# Editing a nanobody against an ACT domain-containing protein

The binder covered one face of a helix, the loop after it and the edge of the adjoining strand on an ACT domain-containing protein from Armatimonadota. All structures here were modeled, and the effects on binding are computed estimates that no experiment has tested.

Target sequence, possibly one domain of the full protein: MTEITLPRRVVLLETDERAGLVAELTVVCAAEGISLEITTGSGHVLLTFAADDRTVERLRPGLESVPGVGRVRFYQVLPRRAPSVTPPF

Starting binder, a 120-residue nanobody: QVQLQESGGGLVQAGGSLRLSCAASGRTFGILSMAWFRQTPGKEREFVAAISQSGDLILYADSVKGRLTISRGNAKNTVSLQMNVLKPDDTAVYYCAASRLVGNRVDPYWGQGTQVTVSS

In silico complex, binder last:
Amino acid sequence: MTEITLPRRVVLLETDERAGLVAELTVVCAAEGISLEITTGSGHVLLTFAADDRTVERLRPGLESVPGVGRVRFYQVLPRRAPSVTPPF
Amino acid sequence: QVQLQESGGGLVQAGGSLRLSCAASGRTFGILSMAWFRQTPGKEREFVAAISQSGDLILYADSVKGRLTISRGNAKNTVSLQMNVLKPDDTAVYYCAASRLVGNRVDPYWGQGTQVTVSS
Repeated sequence: MTEITLPRRVVLLETDERAGLVAELTVVCAAEGISLEITTGSGHVLLTFAADDRTVERLRPGLESVPGVGRVRFYQVLPRRAPSVTPPF
Repeated sequence: QVQLQESGGGLVQAGGSLRLSCAASGRTFGILSMAWFRQTPGKEREFVAAISQSGDLILYADSVKGRLTISRGNAKNTVSLQMNVLKPDDTAVYYCAASRLVGNRVDPYWGQGTQVTVSS
């Protein structure tokens, strides 16, 4: 296996609870063409996805500018270990 | 499970215009947004524009602001890209995309692409 695994990212957004907020957040994420998981709670939204640093830096200002979004915190979950390639002899 | 069909590509001279269209069919429940991307040989796919299902939120890449306009089409789950003042640098395969929410997961779906060629 020689695939490179992108780092897992977690974004915690403090939000108001207005209708349409989740859909607007997904428009911002759609600009990166990524798959993501969305979990909502009282006053917050949690996003998880795989992405490199360039993608995160493009997402940051977009997410922060959505009306009703307050503090945004970004976290990186380090991959446990990428599969190694066994050397040929 | 979601099929996207682009149309409207072709050959046009620099300074000209084209209008691309895309319609989503199949399991279209849960589509939250539609978008256009483009790709030139040897480069990664580049975001062009996105629009929410309601039409209330629109995003453009900086490289296309003022020249390209995304809009919802007349039919549900249809999007258009009006392309004006075209430049040779706009030559690419243009892909329609849709973001669909099922449960707590949002996944992108892609069309097959339509070629836009801008000659000098």

Residues are numbered sequentially along each chain, not by an antibody scheme. Each candidate made one edit to the template, meaning the best design so far, and was compared with it.

1. L59D changed a CDR2 leucine that rested against target helix residues V27 and V28. The candidate ranked far lower, and the model could not place it reliably. Aspartate probably suited this spot poorly because a charged group gives up favorable contact with water when buried against valines.

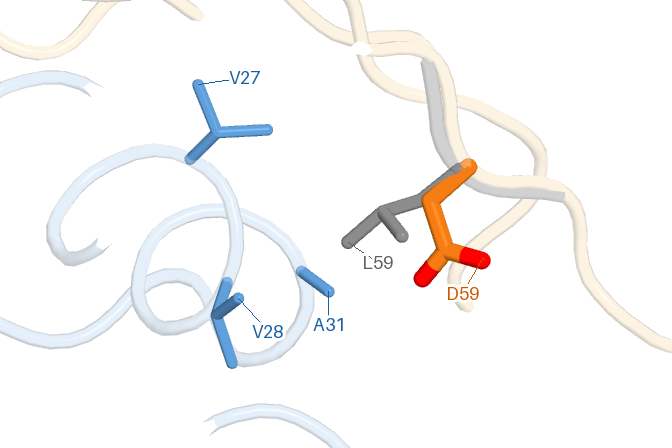
L59D overlaid on the template's pose near target V27, V28 and A31, with the old side chain gray, the new one orange and target residues blue. These views use one predicted model apiece and draw its polar contacts as dashes; the discussion ignores those that don't recur across predictions.

2. N104Y replaced a CDR3 asparagine whose backbone hydrogen-bonded to that of target I38, on the strand edge. Predicted affinity decreased sharply, and no dependable pose emerged. Tyrosine can make the same backbone bond, so its bulk or its effect on loop shape may have been responsible.

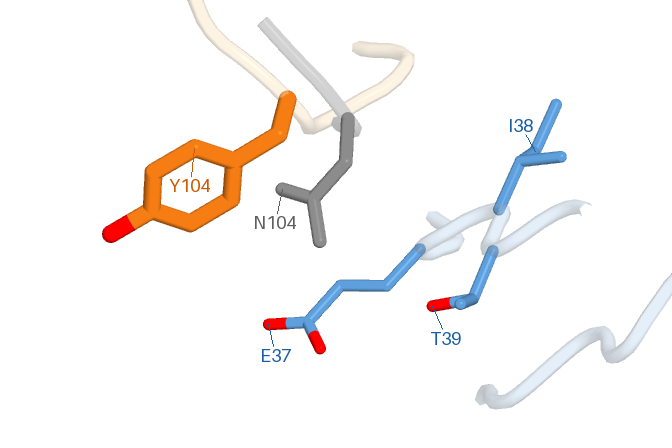
N104Y overlaid on the template's pose beside target E37, I38 and T39.

3. R105M altered the next CDR3 residue, which only grazed target S35, L36 and E37. By the score, the candidate was far inferior, and its placement was uncertain. Such light contacts did not explain the loss, although the arginine's positive charge might have complemented E37.

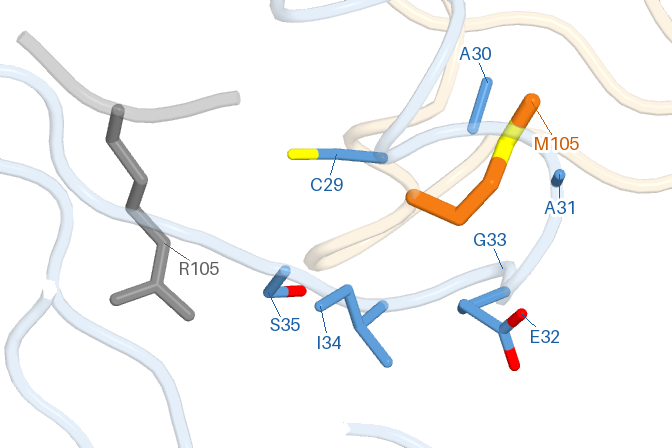
R105M overlaid on the template's pose, with target C29 through S35.

4. S52H put a ring in place of a CDR2 serine that lightly touched target V27. The model judged the candidate much less likely to bind and gave it no trustworthy position. There may have been little room so near the helix.

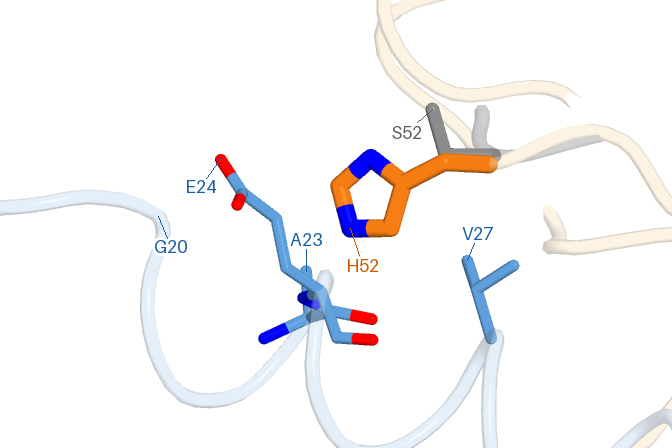
S52H overlaid on the template's pose near target G20, A23, E24 and V27.

5. S33L enlarged a CDR1 serine that lay against target V27. This candidate ranked far below the template, with no well-defined complex. Leucine is chemically a good partner for valine, so the likelier problem was size at an already close contact.

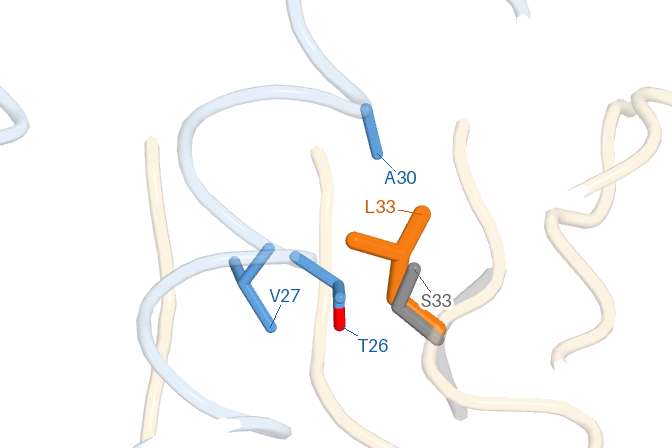
S33L overlaid on the template's pose near target T26, V27 and A30.

6. L57P exchanged a CDR2 leucine that leaned on target E24 and V27. Predicted affinity decreased, and the binding geometry was left in doubt. Proline has less reach and restricts the backbone, so it could have given up helix contact or distorted the loop.

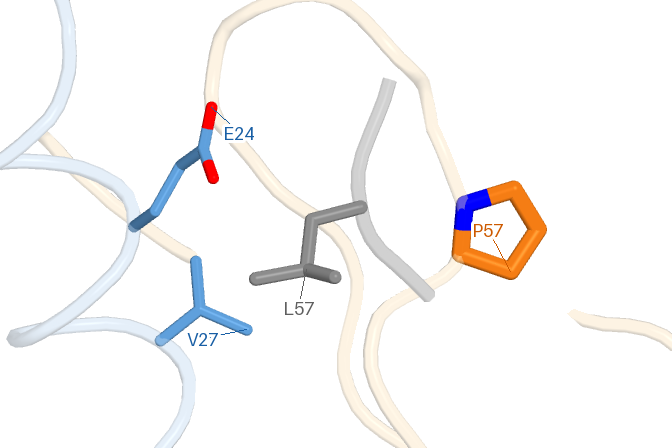
L57P overlaid on the template's pose beside target E24 and V27.

7. L32Y changed the CDR1 leucine in contact with target T26. The result was far inferior by the score and could not be positioned with confidence. A long, rigid aromatic side chain perhaps did not fit where the leucine had.

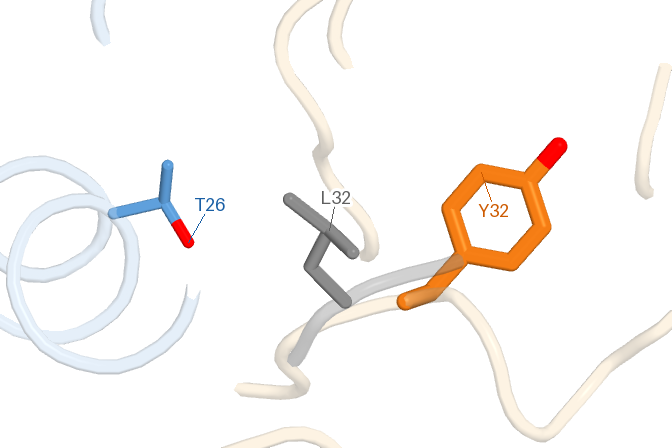
L32Y overlaid on the template's pose beside target T26.

8. N104F returned to the asparagine that paired through its backbone with target I38. The candidate ranked lower, again without a reliable pose. Phenylalanine lacks tyrosine's hydroxyl, so that group alone could not account for both losses, and the ring itself seemed a poor fit.

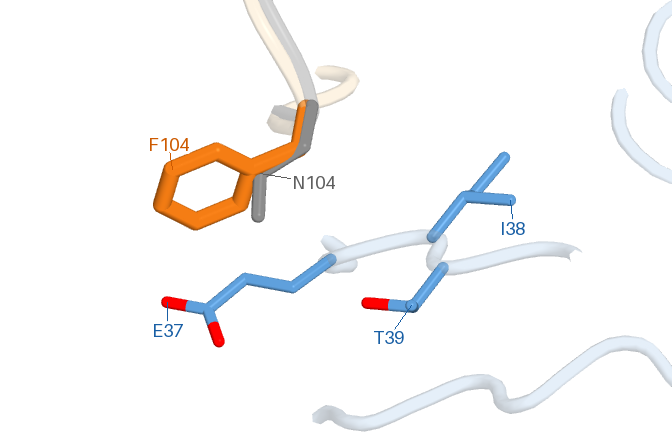
N104F with target E37, I38 and T39.

9. R105W placed tryptophan where the arginine had skimmed target S35, L36 and E37. The candidate was much less likely to bind, by the model, and its orientation was unresolved. Like methionine, tryptophan removed the positive charge, so bulk need not have been the cause.

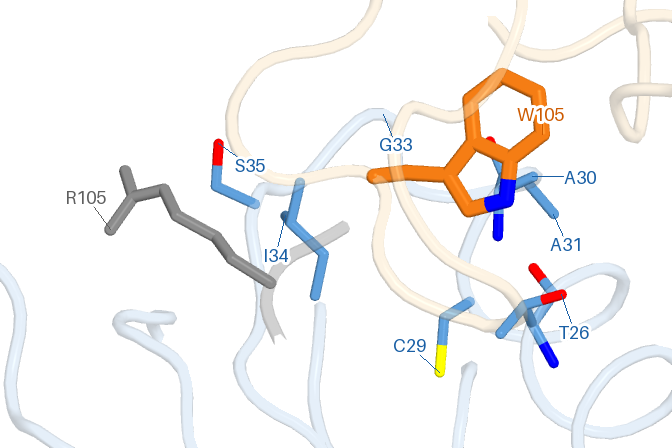
R105W overlaid on the template's pose near target T26, A30, G33 and S35.

10. R105I substituted isoleucine for the same arginine at the margin of the target strand. Predicted affinity decreased steeply, and no convincing complex formed. Isoleucine generally favors an extended backbone, but that apparently could not replace what arginine supplied.

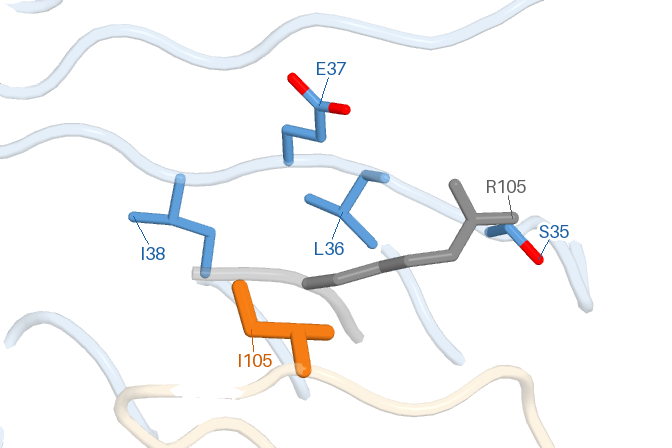
R105I overlaid on the template's pose along target S35 through I38.

11. R105N offered a small, neutral, polar side chain in place of the arginine's light contact with target S35 to E37. It ranked far lower and lacked a credible pose. Polar and nonpolar replacements had now fared alike, which suggested a role for arginine's charge or its support of the loop, though the contacts established neither.

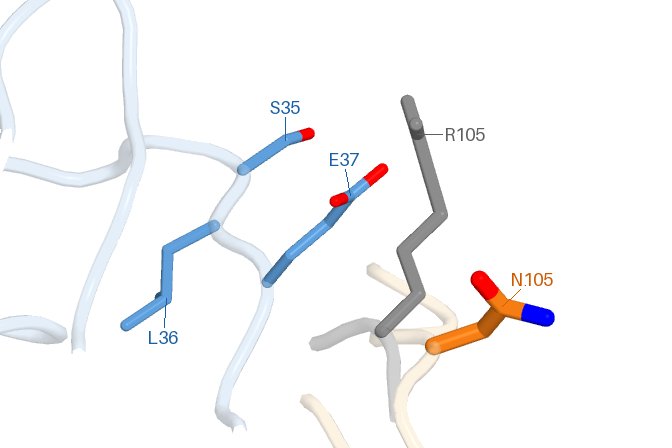
R105N overlaid on the template's pose beside target S35, L36 and E37.

12. V106P replaced a CDR3 valine that nestled against target L36 and I38 and shared a backbone hydrogen bond with L36. By the score it was far inferior, and the model found no secure placement. Proline has no backbone NH to donate and bends the chain, which plausibly disrupted pairing with the strand.

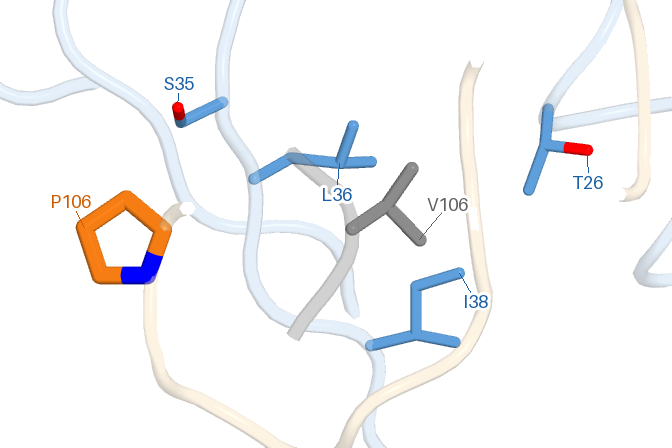
V106P overlaid on the template's pose near target T26, S35, L36 and I38.

13. N104P introduced proline at the backbone link to target I38. The model rated binding much less likely and left the pose uncertain. Proline may have disturbed that link, and together with the aromatic edits it suggested that this part of CDR3 depended on a particular shape.

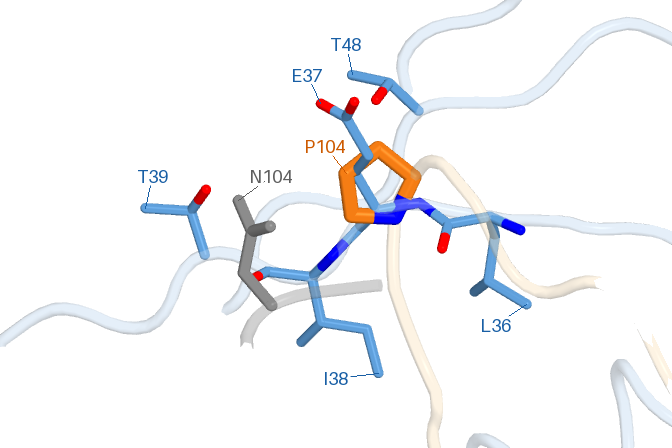
N104P overlaid on the template's pose near target L36 through T39.

14. S52Y put tyrosine at the serine that just reached target V27. Predicted affinity decreased greatly, with no dependable binding arrangement. As with histidine, crowding against the helix was a reasonable explanation.

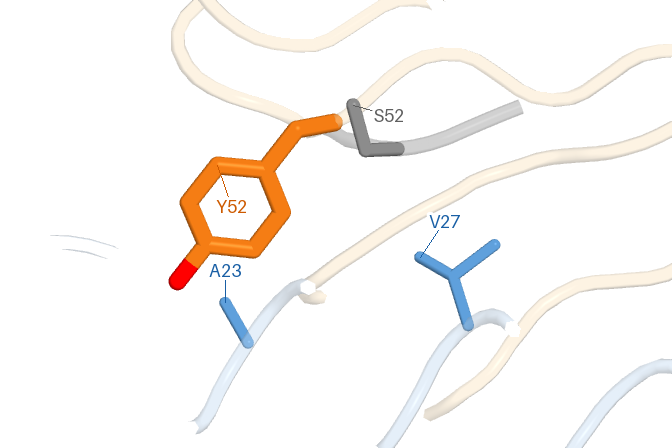
S52Y with target A23 and V27.

15. P108M changed a CDR3 proline that made only glancing contact with target G33, I34 and S35. The candidate ranked higher and became the template. Methionine lay against target A30 and G33, and a hydrogen bond involving the backbone linked it to S35. The flexible side chain probably covered the end of the helix better, while removing proline freed a backbone NH.

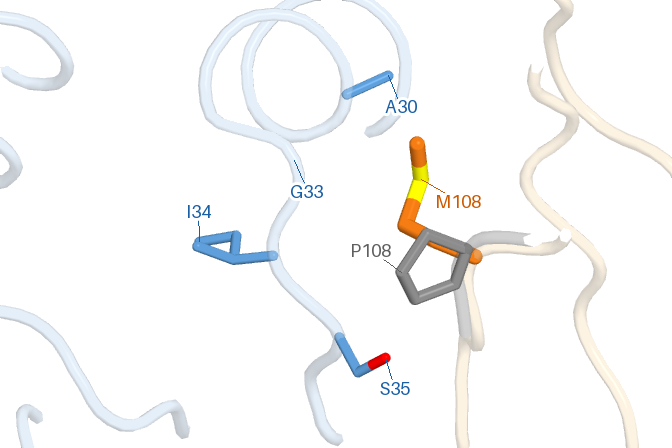
P108M with target A30, G33, I34 and S35.

16. L57Y, made with M108 in place, revisited the leucine on target E24 and V27. Predicted affinity increased, and the edit was carried forward. Tyrosine kept both contacts and reached target P67 in a neighboring loop, while binder D56 no longer sat close to the like-charged target E24. Broader packing and reduced repulsion may both have helped, and the contrast with proline suggested that reach mattered here.

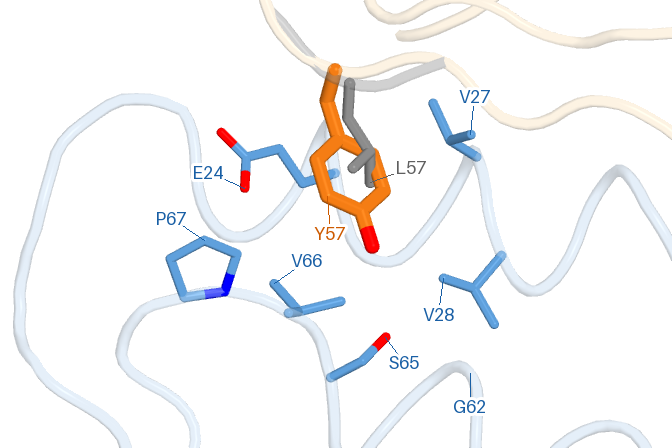
L57Y with target E24, V27, V28, V66 and P67.

17. V106H changed a valine that, in this template, touched target T26 and L36 and paired with the L36 backbone. The candidate was far inferior by the score. Histidine nevertheless kept those interactions, touched target I38 and hydrogen-bonded to the backbone of target I34. Elsewhere, binder E44 gained a salt bridge to target R54 and binder W110 met target G33, but binder D107 lost its hydrogen bond to target S35. The contacts did not readily explain so large a drop, though burying a polar ring in a mostly nonpolar site may have been costly.

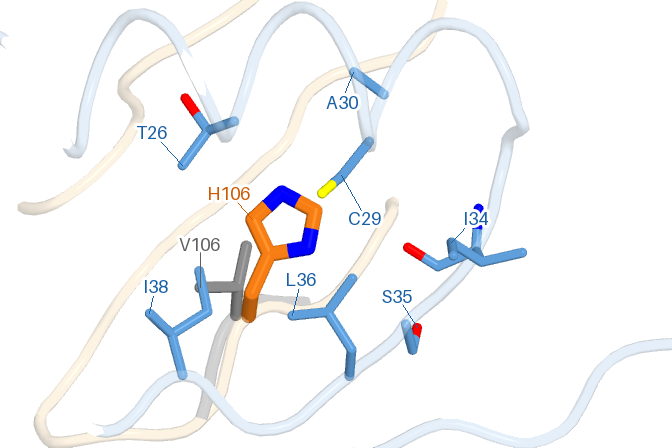
V106H with target T26, I34, S35, L36 and I38.

18. S99M lengthened a CDR3 serine that had brushed target T26 and A30. The model found this candidate more likely to bind, and it became the template, retaining M108 and Y57. Methionine settled against target T26, C29 and A30, and binder V106 regained contact with target I38. The longer nonpolar side chain probably filled space along the helix that serine had left empty.

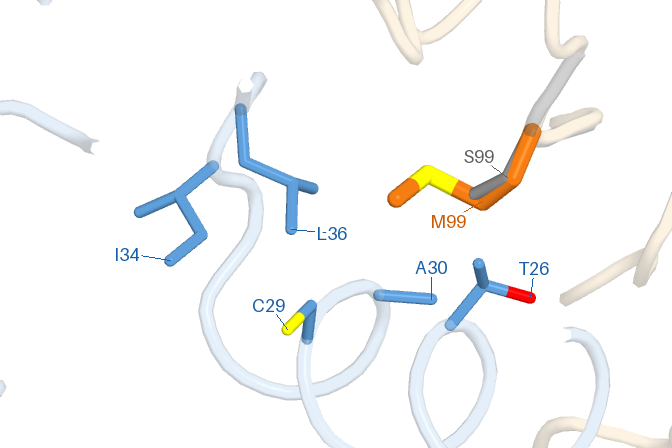
S99M with target T26, C29, A30, I34 and L36.

19. D107N removed the charge from the CDR3 aspartate that hydrogen-bonded to target S35. Predicted affinity was essentially unchanged, and the template kept D107. Asparagine made only faint contact with S35, suggesting that this hydrogen bond contributed little on balance.

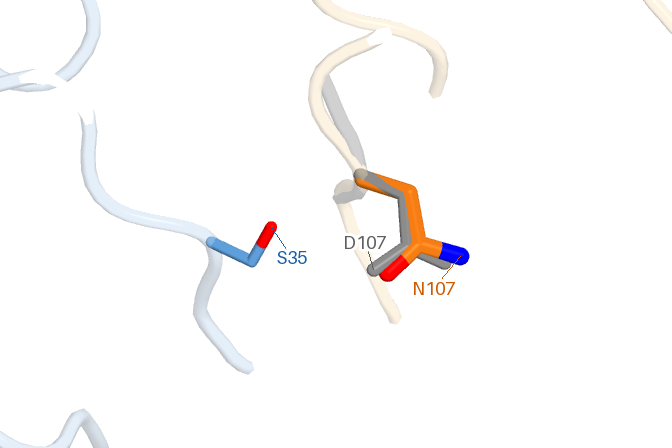
D107N with target S35.

The best design overall was candidate 18, which combined P108M, L57Y and S99M. It ranked far higher than the starting nanobody, and its interface was predicted with confidence.

Final sequence: QVQLQESGGGLVQAGGSLRLSCAASGRTFGILSMAWFRQTPGKEREFVAAISQSGDYILYADSVKGRLTISRGNAKNTVSLQMNVLKPDDTAVYYCAAMRLVGNRVDMYWGQGTQVTVSS

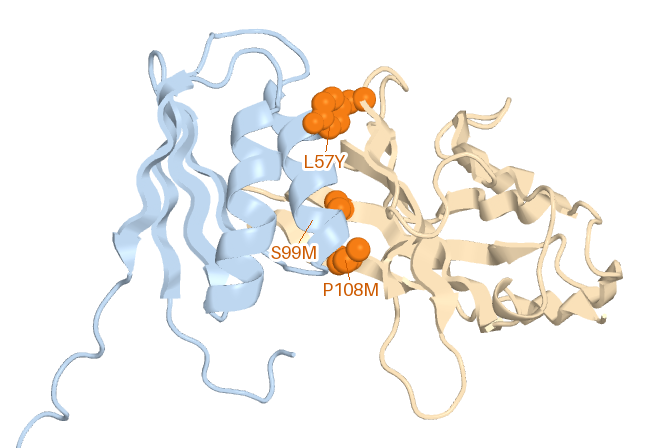
The final complex, with the target pale blue, the binder pale orange and the side chains that differ from the start as orange spheres.

Against this target, the predictions favored close nonpolar coverage of the helix together with backbone pairing along the strand edge. On the helix side, flexible methionines suited binder positions 99 and 108, covering target T26, C29, A30 and G33, and tyrosine at 57 spanned target E24, V27, V66 and P67. Binder L32 lay on target A23 and T26, F47 on A31, and the small S33 touched V27 while hydrogen-bonding to T26. Along the strand, binder N104 and V106 paired with the backbones of target I38 and L36, with valine also supplying compact nonpolar contact. Arginine was preferred at binder 105 over every replacement tried, despite its sparse contacts, whereas 107 accepted aspartate or asparagine.

The predictions disfavored aspartate at binder 59, larger side chains at 32, 33 and 52, aromatic rings at 104, histidine at 106, and proline at 57, 104 or 106. Added bulk was favored only at particular sites, apparently where there was unused target surface within reach and the strand pairing could stay intact.